How does a binder grip a surface with so few side chains to offer? The target here was a bacterial ACT domain-containing protein, and the site was a glycine-rich loop running from a strand into a helix, with acidic residues nearby.

The target sequence was: MEFAIKKVDYYNVTTEGQAGGEAIVLSAFADAGVNLLAYRAVHAGSGRTRFSLFPNDSEKMIAGGKQAGLELDGPHAALLIQGDDESGALAEIFHKLSQAGVVVTESNGIANINGAYGVVLYIRQEDSEKALTALRN

The starting nanobody, which had no dependable pose on it, was: QVQLVESGGGLVQAGGSLRLSCVVSGSVSNVLYMGWYRQAPGKQRELVAAITDDGYTLYVDSVKGRFTISKDNAKKTVYLQMNSLKPEDTADYFCNLRLASRSGDSVWGQGTQVTVSS

Backbone model:
């Protein structure tokens, strides 16, 4: 099984109302020099929008949130996994994590046209070392 | 050519109110949003409030419940109503028009000074 794995941090920002704040939130962090490895925006049931932002530099992310006056909820743990897609590769990753007792609360996967894939796995902070050990072996 | 002209700043006692106006002149396309920023001496410019074309508004935590951003499309004007002003609100206030471009281009006004005395 061939893949690269990185433990990453993500931060949540919650805005009021329906979708519409994406450009504002993303622009604020871009102005602070924050580069994102991934992002996610989900409408919460209360009419709020939760943004999950995955910076490549947590210190810039924290400084950017302070500069923009946006309250950050984090850091939270996730795994970024990148590899060449083979039949069953993702299933094997989940099997190894399950065998190690790692709880994956959510996952998102995307493949490019050339068959490579990227996956974000949302995990508990305390599971980070177990997950890295389980997948590097 | 697009220009932004702010007005409405001044000196006010703590607890007071001011209304800032930003008039847009010229034609512009591909606007993501308009907003108000502020800059206190020796500090970086920070977002205060923003409004999109379809009326979505976003406020930073320090001004929620006290400031209201609004717009009048017929007058090409964006407003910032500032109530319950505090000395820490003292700053130059700038209107911004954010463009839909990969580089994140903006048009800025010249600014209007707000001074809140205790």
């Amino acid at each position: 099984m061939e893949f690269a794995i990185k433990k990453v941090d993500y931060y949540n920002v919650t805005t009021e109302g329906q979708a519409g704040g994406e450009a504002i939130v993303l622009s604020a962090f871009a102005d602070a020099g924050v580069n994102l490895l991934a992002y996610r925006a989900v409408h919460a049931g209360s009419g709020r929008t939760r943004f999950s932002l995955f910076p490549n530099d947590s210190e810039k992310m924290i400084a950017g949130g302070k500069q923009a006056g946006l309250e950050l909820d984090g850091p939270h743990a996730a795994l970024l996994i990148q590899g060449d897609d083979e039949s069953g590769a993702l299933a094997e990753i989940f099997h190894k994590l399950s065998q190690a007792g790692v709880v994956v609360t959510e996952s998102n996967g995307i493949a490019n046209i050339n068959g490579a894939y990227g996956v974000v796995l949302y995990i508990r902070q305390e599971d980070s070392e177990k997950a890295l050990t389980a997948l590097r072996n | 050519q697009v220009q932004l002209v702010e007005s409405g700043g001044g000196l006010v006692q703590a607890g007071g109110s001011l209304r800032l106006s930003c008039v847009v002149s010229g034609s512009v396309s591909n606007v993501l949003y308009m907003g108000w920023y502020r800059q206190a001496p020796g500090k970086q410019r920070e977002l205060v409030a923003a409004i999109t074309d379809d009326g979505y508004t976003l406020y930073v935590d320090s001004v929620k419940g006290r400031f209201t951003i609004s717009k009048d499309n017929a007058k090409k004007t964006v407003y910032l109503q500032m109530n319950s002003l505090k000395p820490e609100d003292t700053a130059d206030y700038f209107c911004n028009l954010r463009l839909a471009s990969r580089s994140g281009d903006s048009v800025w006004g010249q600014g209007t000074q707000v001074t809140v005395s205790s």

Residues are numbered sequentially along each chain, not by an antibody scheme. All structures and effects came from computation, and none was measured. Each design was made from, and compared with, the best so far, which we call the incumbent.

We begin in the nanobody's CDR1 with Tyr33 to Ser, where the tyrosine had no contacts we could trust. The mutation was predicted to impair binding. The pose remained uncertain, so no contact explained the result.

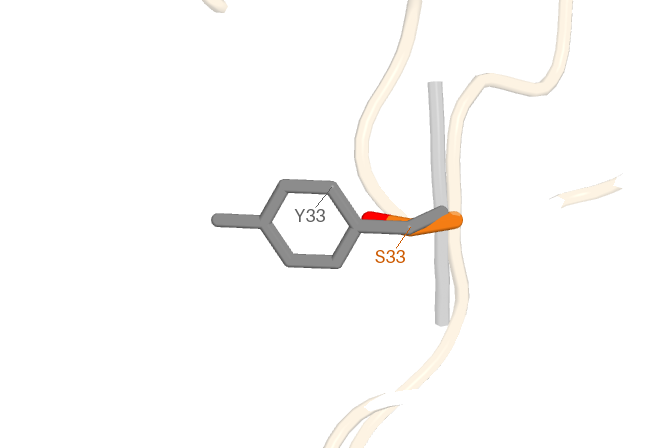
Tyr33 to Ser, with the old binder laid onto the new pose and no target residue near enough to draw; in close-ups, old side chains are gray, new ones orange and target residues blue. Only one of the repeated predictions is pictured each time, with dashes for its possible hydrogen bonds; the discussion ignores those that don't recur across predictions.

The next design combined Tyr33 to Phe with Asp54 to Tyr and Thr57 to Arg in CDR2, again with no reliable contacts beforehand. Together they were predicted to improve binding, and this became the incumbent. Phe33 rested on the target's helix at Ile24 and Ser27, while Tyr54 lay against the target's Gly20 and hydrogen-bonded to its backbone. Arg57 found no steady partner. The rings may have supplied useful packing, though no mutation could be credited alone.

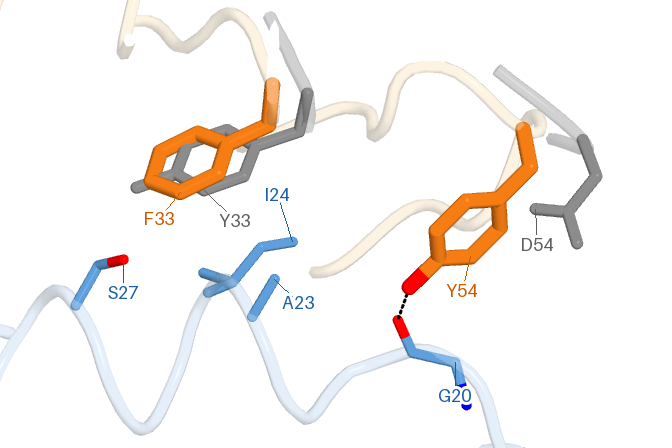
Tyr33 to Phe and Asp54 to Tyr, with target Gly20, Ala23, Ile24 and Ser27.

Then came Thr52 to Trp, at a CDR2 position that leaned on the target's Ile24. Binding was predicted to weaken sharply. No convincing pose survived, perhaps because an indole was too bulky for the space.

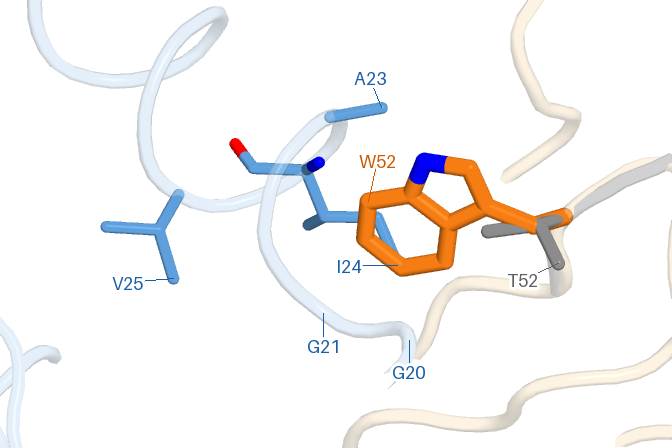
Thr52 to Trp, laid onto the earlier pose, with target Gly20, Gly21 and Ile24.

Phe33 to Ile replaced the ring that sat on the target's Ile24 and Ser27. This was predicted to weaken binding. The pose became uncertain, suggesting that hydrophobicity alone was not enough there.

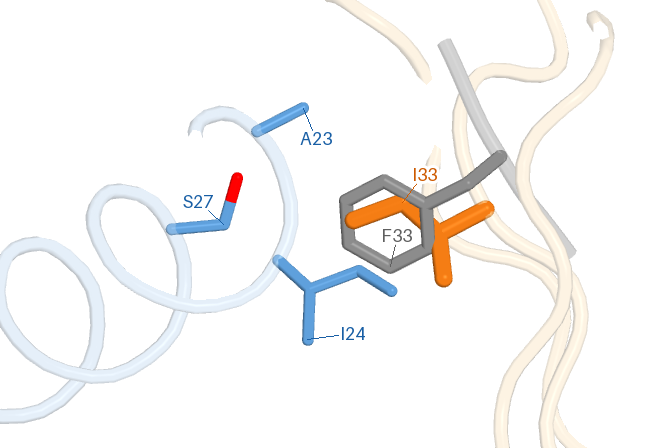
Phe33 to Ile, with target Ala23, Ile24 and Ser27.

Another design paired Phe33 to Thr with Arg98 to Lys in CDR3. The arginine had touched the target's Ser27 and formed a salt bridge with its Asp31. The pair was predicted to impair binding severely. Although lysine kept the charge, the complex could no longer be placed reliably, and either mutation might have been responsible.

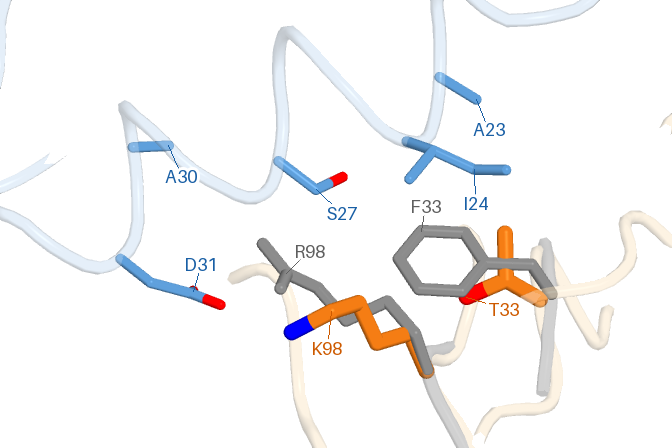
Phe33 to Thr and Arg98 to Lys, laid onto the earlier pose, with target Ile24, Ser27 and Asp31.

What about Phe33 to Thr alone, at that same contact with the target's helix? It too was predicted to weaken binding greatly. The pose was again unresolved, so this mutation was sufficient for a large loss. Probably a short, branched side chain could not cover the helix as a flat ring did.

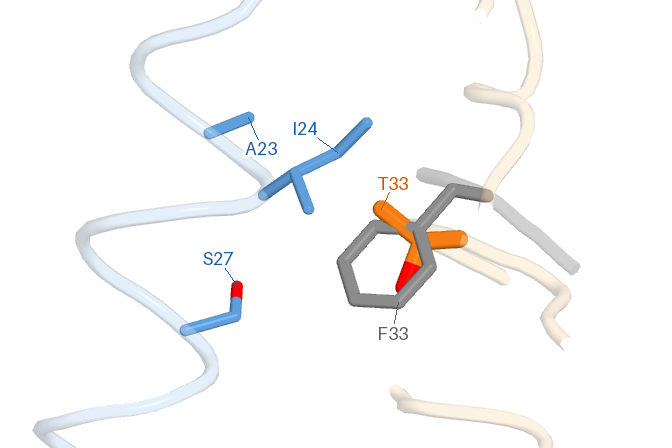
Phe33 to Thr, with target Ala23, Ile24 and Ser27.

Back in CDR2, we had Tyr54 to Ile and Tyr56 to Leu. Tyr54 had engaged the target's Gly20, while Tyr56 had covered its Ala19, Gly20 and Gly21 and hydrogen-bonded to the backbone of Glu16. The prediction was for much weaker binding. No credible pose emerged; aliphatic side chains may have fitted the loop poorly, but their effects could not be separated.

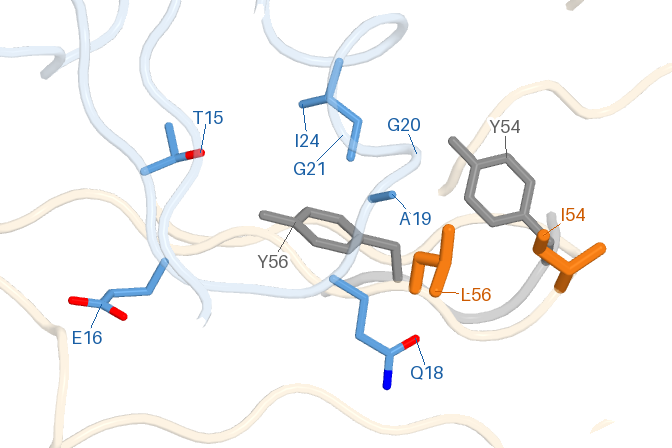
Tyr54 to Ile and Tyr56 to Leu, with target Glu16, Ala19, Gly20 and Gly21.

Tyr56 to Trp and Arg98 to Tyr altered both that loop contact and the salt bridge to the target's Asp31. These were predicted to impair binding heavily. The pose was in doubt, and either extra bulk at the loop or the missing charge could have been the cause.

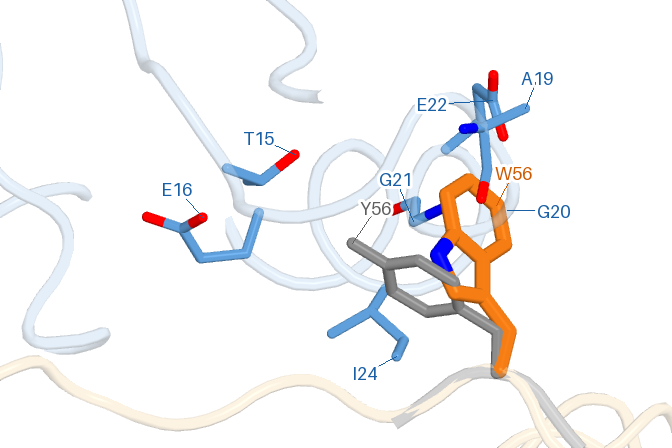
Tyr56 to Trp, laid onto the earlier pose, with target Glu16, Ala19, Gly20 and Gly21.

The following design carried Phe33 to Val, Tyr56 to Phe and Leu58 to Thr. Phe33 and Leu58 had both packed against the target's Ile24, and Tyr56 against its loop. Predicted binding weakened markedly. There was no dependable pose to inspect, but shrinking both side chains around Ile24 was a plausible cause.

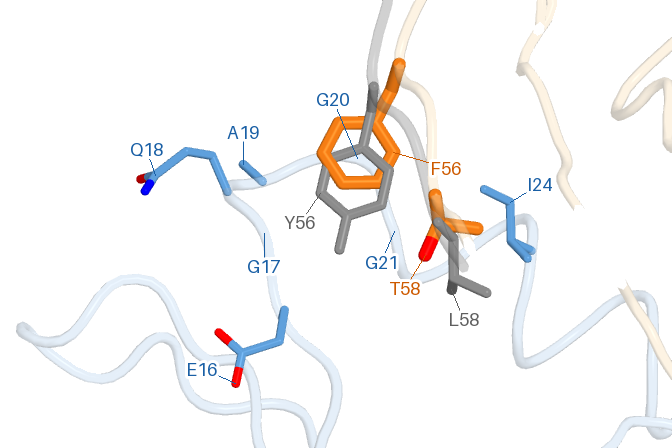
Tyr56 to Phe and Leu58 to Thr, with target Glu16, Ala19, Gly20, Gly21 and Ile24.

Tyr56 to Gly removed altogether the side chain that lay across the target's Ala19 to Gly21. It was predicted to strengthen binding, giving a new incumbent. Gly56 now made a backbone-to-backbone hydrogen bond with the target's Ala19, and Arg57 did likewise with Glu16. Thr52 bonded to the backbone of the target's Gly20, and Leu58 reached its Leu70. Meanwhile Tyr54 lost its hydrogen bond, and the nanobody's Leu47 left the target's Ala68. Removing the ring apparently let the main chains approach each other, which leucine, tryptophan and phenylalanine would hardly have allowed.

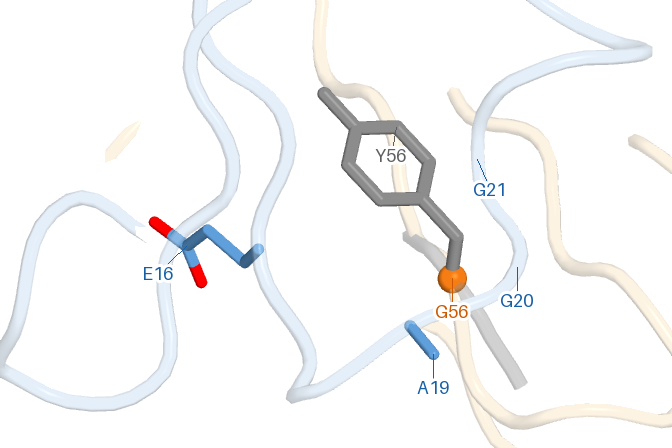
Tyr56 to Gly, with the old binder laid onto the new pose, beside target Glu16, Ala19, Gly20 and Gly21.

Next were Thr52 to Asp and Arg57 to Ala. The threonine had bonded to the target's Gly20 and touched Ile24; the arginine had packed on its Glu16 and paired with that backbone. This design was predicted to improve binding substantially and took over as incumbent. Asp52 hydrogen-bonded to the backbone of the target's Gly21 and still touched Ile24. Ala57 kept the backbone pairing, and Tyr54 added contact with the target's Ala19. A short carboxylate probably suited this spot just ahead of the helix, where backbone NH groups often need an acceptor.

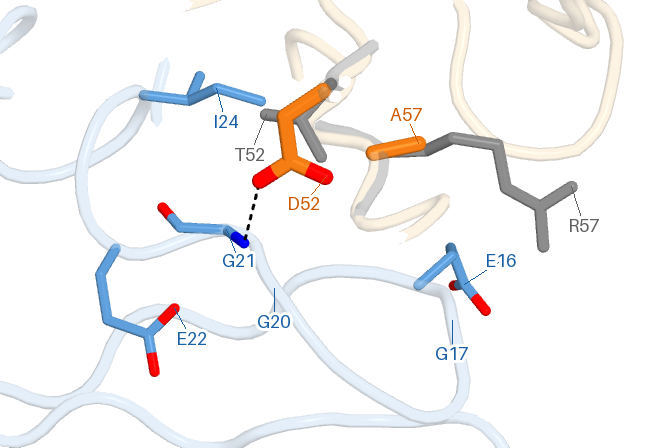
Thr52 to Asp and Arg57 to Ala, with target Glu16, Gly20, Gly21 and Ile24.

We then had Leu32 to Phe, Gly55 to Arg and Arg98 to Lys. Leu32 had grazed the target's Ala23 and Ser27, Gly55 had skimmed its Glu16, Gly17 and Ala19, and Arg98 had paired with its Asp31. The combination was predicted to weaken binding considerably. Yet Phe32 packed on Ala23, Arg55 still skimmed the loop, Lys98 kept the salt bridge, and Asp52 gained contact with Gly20. These contacts did not explain the loss.

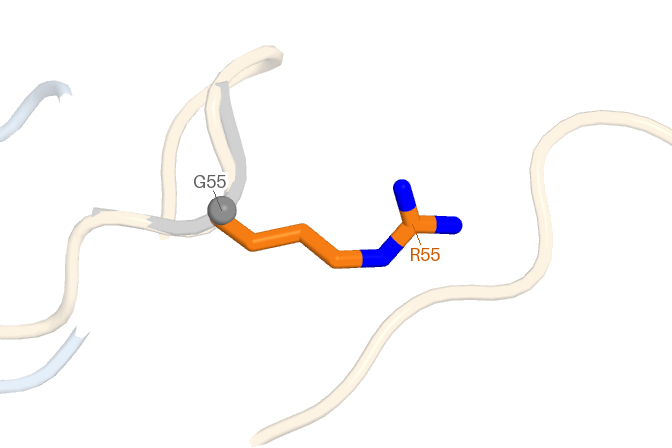
Gly55 to Arg, with no target residue close enough to be drawn.

Leu32 to Asn and Gly55 to Val changed the same lightly touching positions, beside the target's helix and loop respectively. A large impairment of binding was predicted. The pose became unreliable. Glycine may have allowed a CDR2 turn that other residues resisted, although it was never mutated alone.

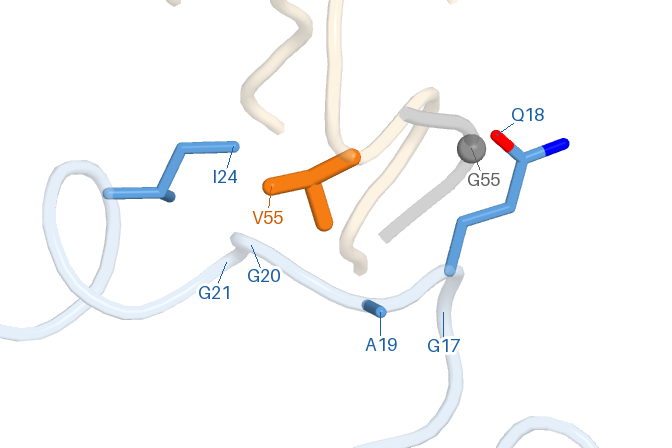
Gly55 to Val, with target Gly17, Ala19, Gly20 and Gly21.

Ile51 to His, Asp52 to Arg and Leu58 to Ile all lay near the target's Ile24. Ile51 had only brushed it, whereas Asp52 had also bonded to Gly21 and Leu58 had also packed on Thr15 and Leu70. Binding was predicted to be far weaker. No trustworthy pose remained, possibly because a long cation could not replace a short hydrogen-bond acceptor.

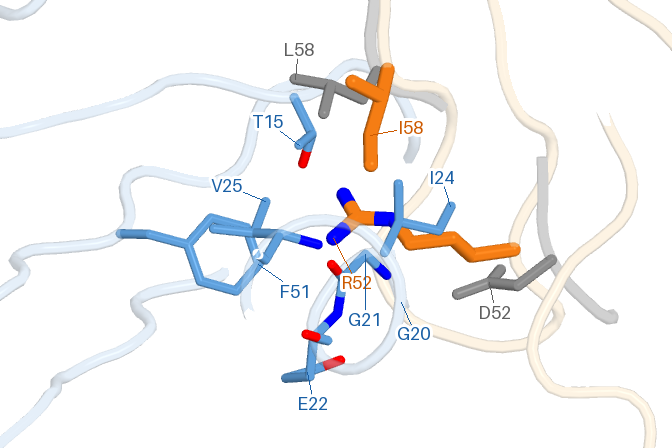
Asp52 to Arg and Leu58 to Ile, laid onto the earlier pose, with target Thr15, Gly21 and Ile24.

Asp52 to Glu, Tyr54 to Asn and Gly55 to Trp reworked the residues that bonded to the target's Gly21, covered Ala19 and Gly20, and skimmed the loop. They were predicted to impair binding strongly. The pose was unsettled, so keeping a negative charge at 52 was not enough amid these other changes.

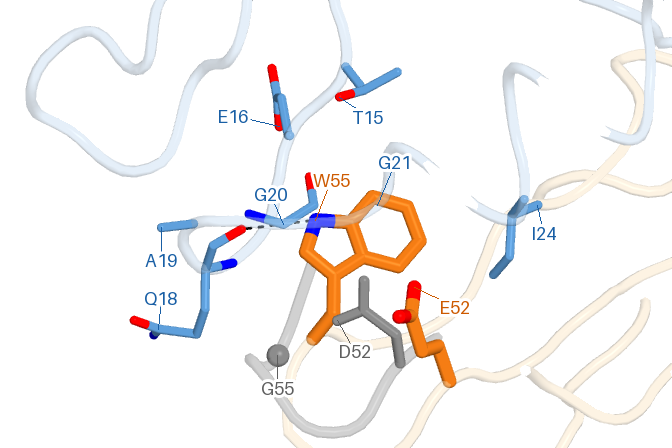
Asp52 to Glu and Gly55 to Trp, with target Glu16, Ala19, Gly20, Gly21 and Ile24.

Ala57 to Arg restored an earlier side chain at the position whose backbone paired with the target's Glu16. Predicted binding was essentially unchanged, and the incumbent stayed. The hydrogen bond persisted, as one might expect of a main-chain contact. This pointed to Asp52 as the source of the earlier large gain.

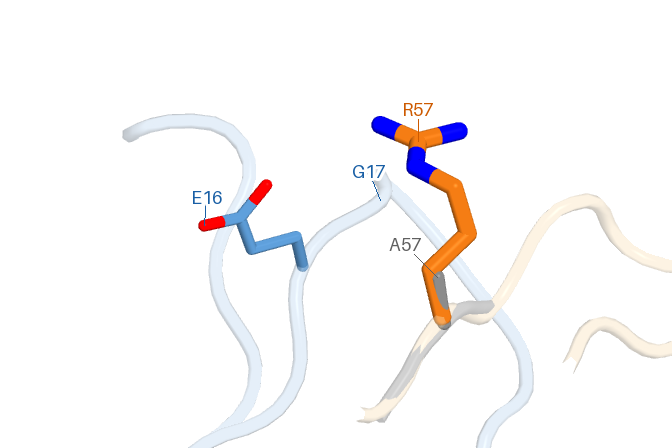
Ala57 to Arg, with target Glu16 and Gly17.

Tyr54 to Phe, Gly56 to Ser and Tyr59 to Asp changed residues that had, respectively, covered the target's Ala19 and Gly20, bonded to Ala19, and packed on Glu16. The set was predicted to weaken binding greatly. Phe54 kept its packing, and Ser56 touched Gly20 and bonded to Ala19's backbone, though no longer main chain to main chain. Asp59 left Glu16 and only grazed the target's Leu70. Disturbed backbone pairing, or an acid in place of a ring near a glutamate, could have been to blame.

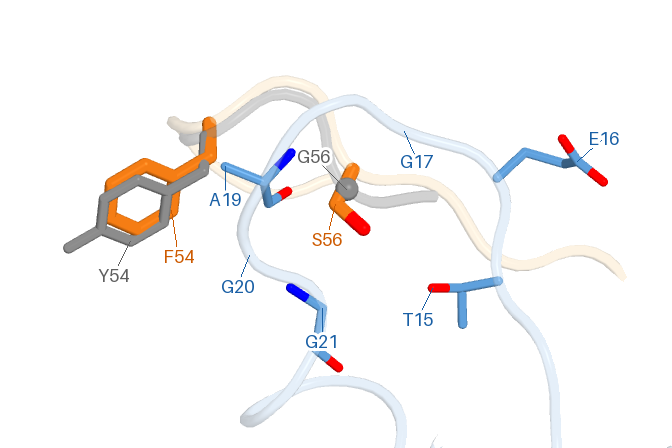
Tyr54 to Phe and Gly56 to Ser, with target Glu16, Ala19, Gly20 and Gly21.

The best design overall thus carried Tyr33 to Phe, Thr52 to Asp, Asp54 to Tyr, Tyr56 to Gly and Thr57 to Ala. It was predicted to bind far more strongly than the start, with a moderately confident interface.

Its sequence was: QVQLVESGGGLVQAGGSLRLSCVVSGSVSNVLFMGWYRQAPGKQRELVAAIDDYGGALYVDSVKGRFTISKDNAKKTVYLQMNSLKPEDTADYFCNLRLASRSGDSVWGQGTQVTVSS

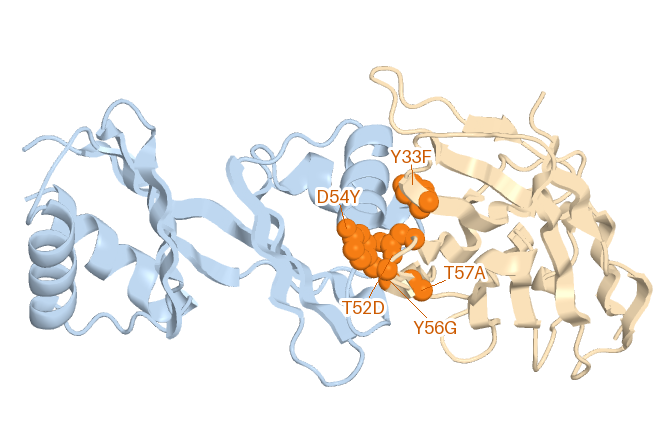
The whole final complex, with the target pale blue, the binder pale orange and side chains that differ from the start as orange spheres.

So what did this target want? At its loop, the predictions favored backbone recognition: the nanobody's Gly56 against Ala19, position 57 against Glu16 with either alanine or arginine, and a short Asp52 reaching Gly21. At its helix, they favored the flat ring of Phe33 over Ala23, Ile24 and Ser27, with Ala50 and Leu58 also packing on Ile24.

With less direct evidence, they favored keeping rings at the nanobody's 54 and 59, glycine at 55, and Arg98 opposite the target's Asp31. Framework residues Val60 and Asp61 also met the target's Gly69, although Asp61 sat near the like charge of its Glu71, and neither was mutated. The predictions argued against small or branched side chains at 33, bulk at 52, and side chains at 56 that could hold the two backbones apart.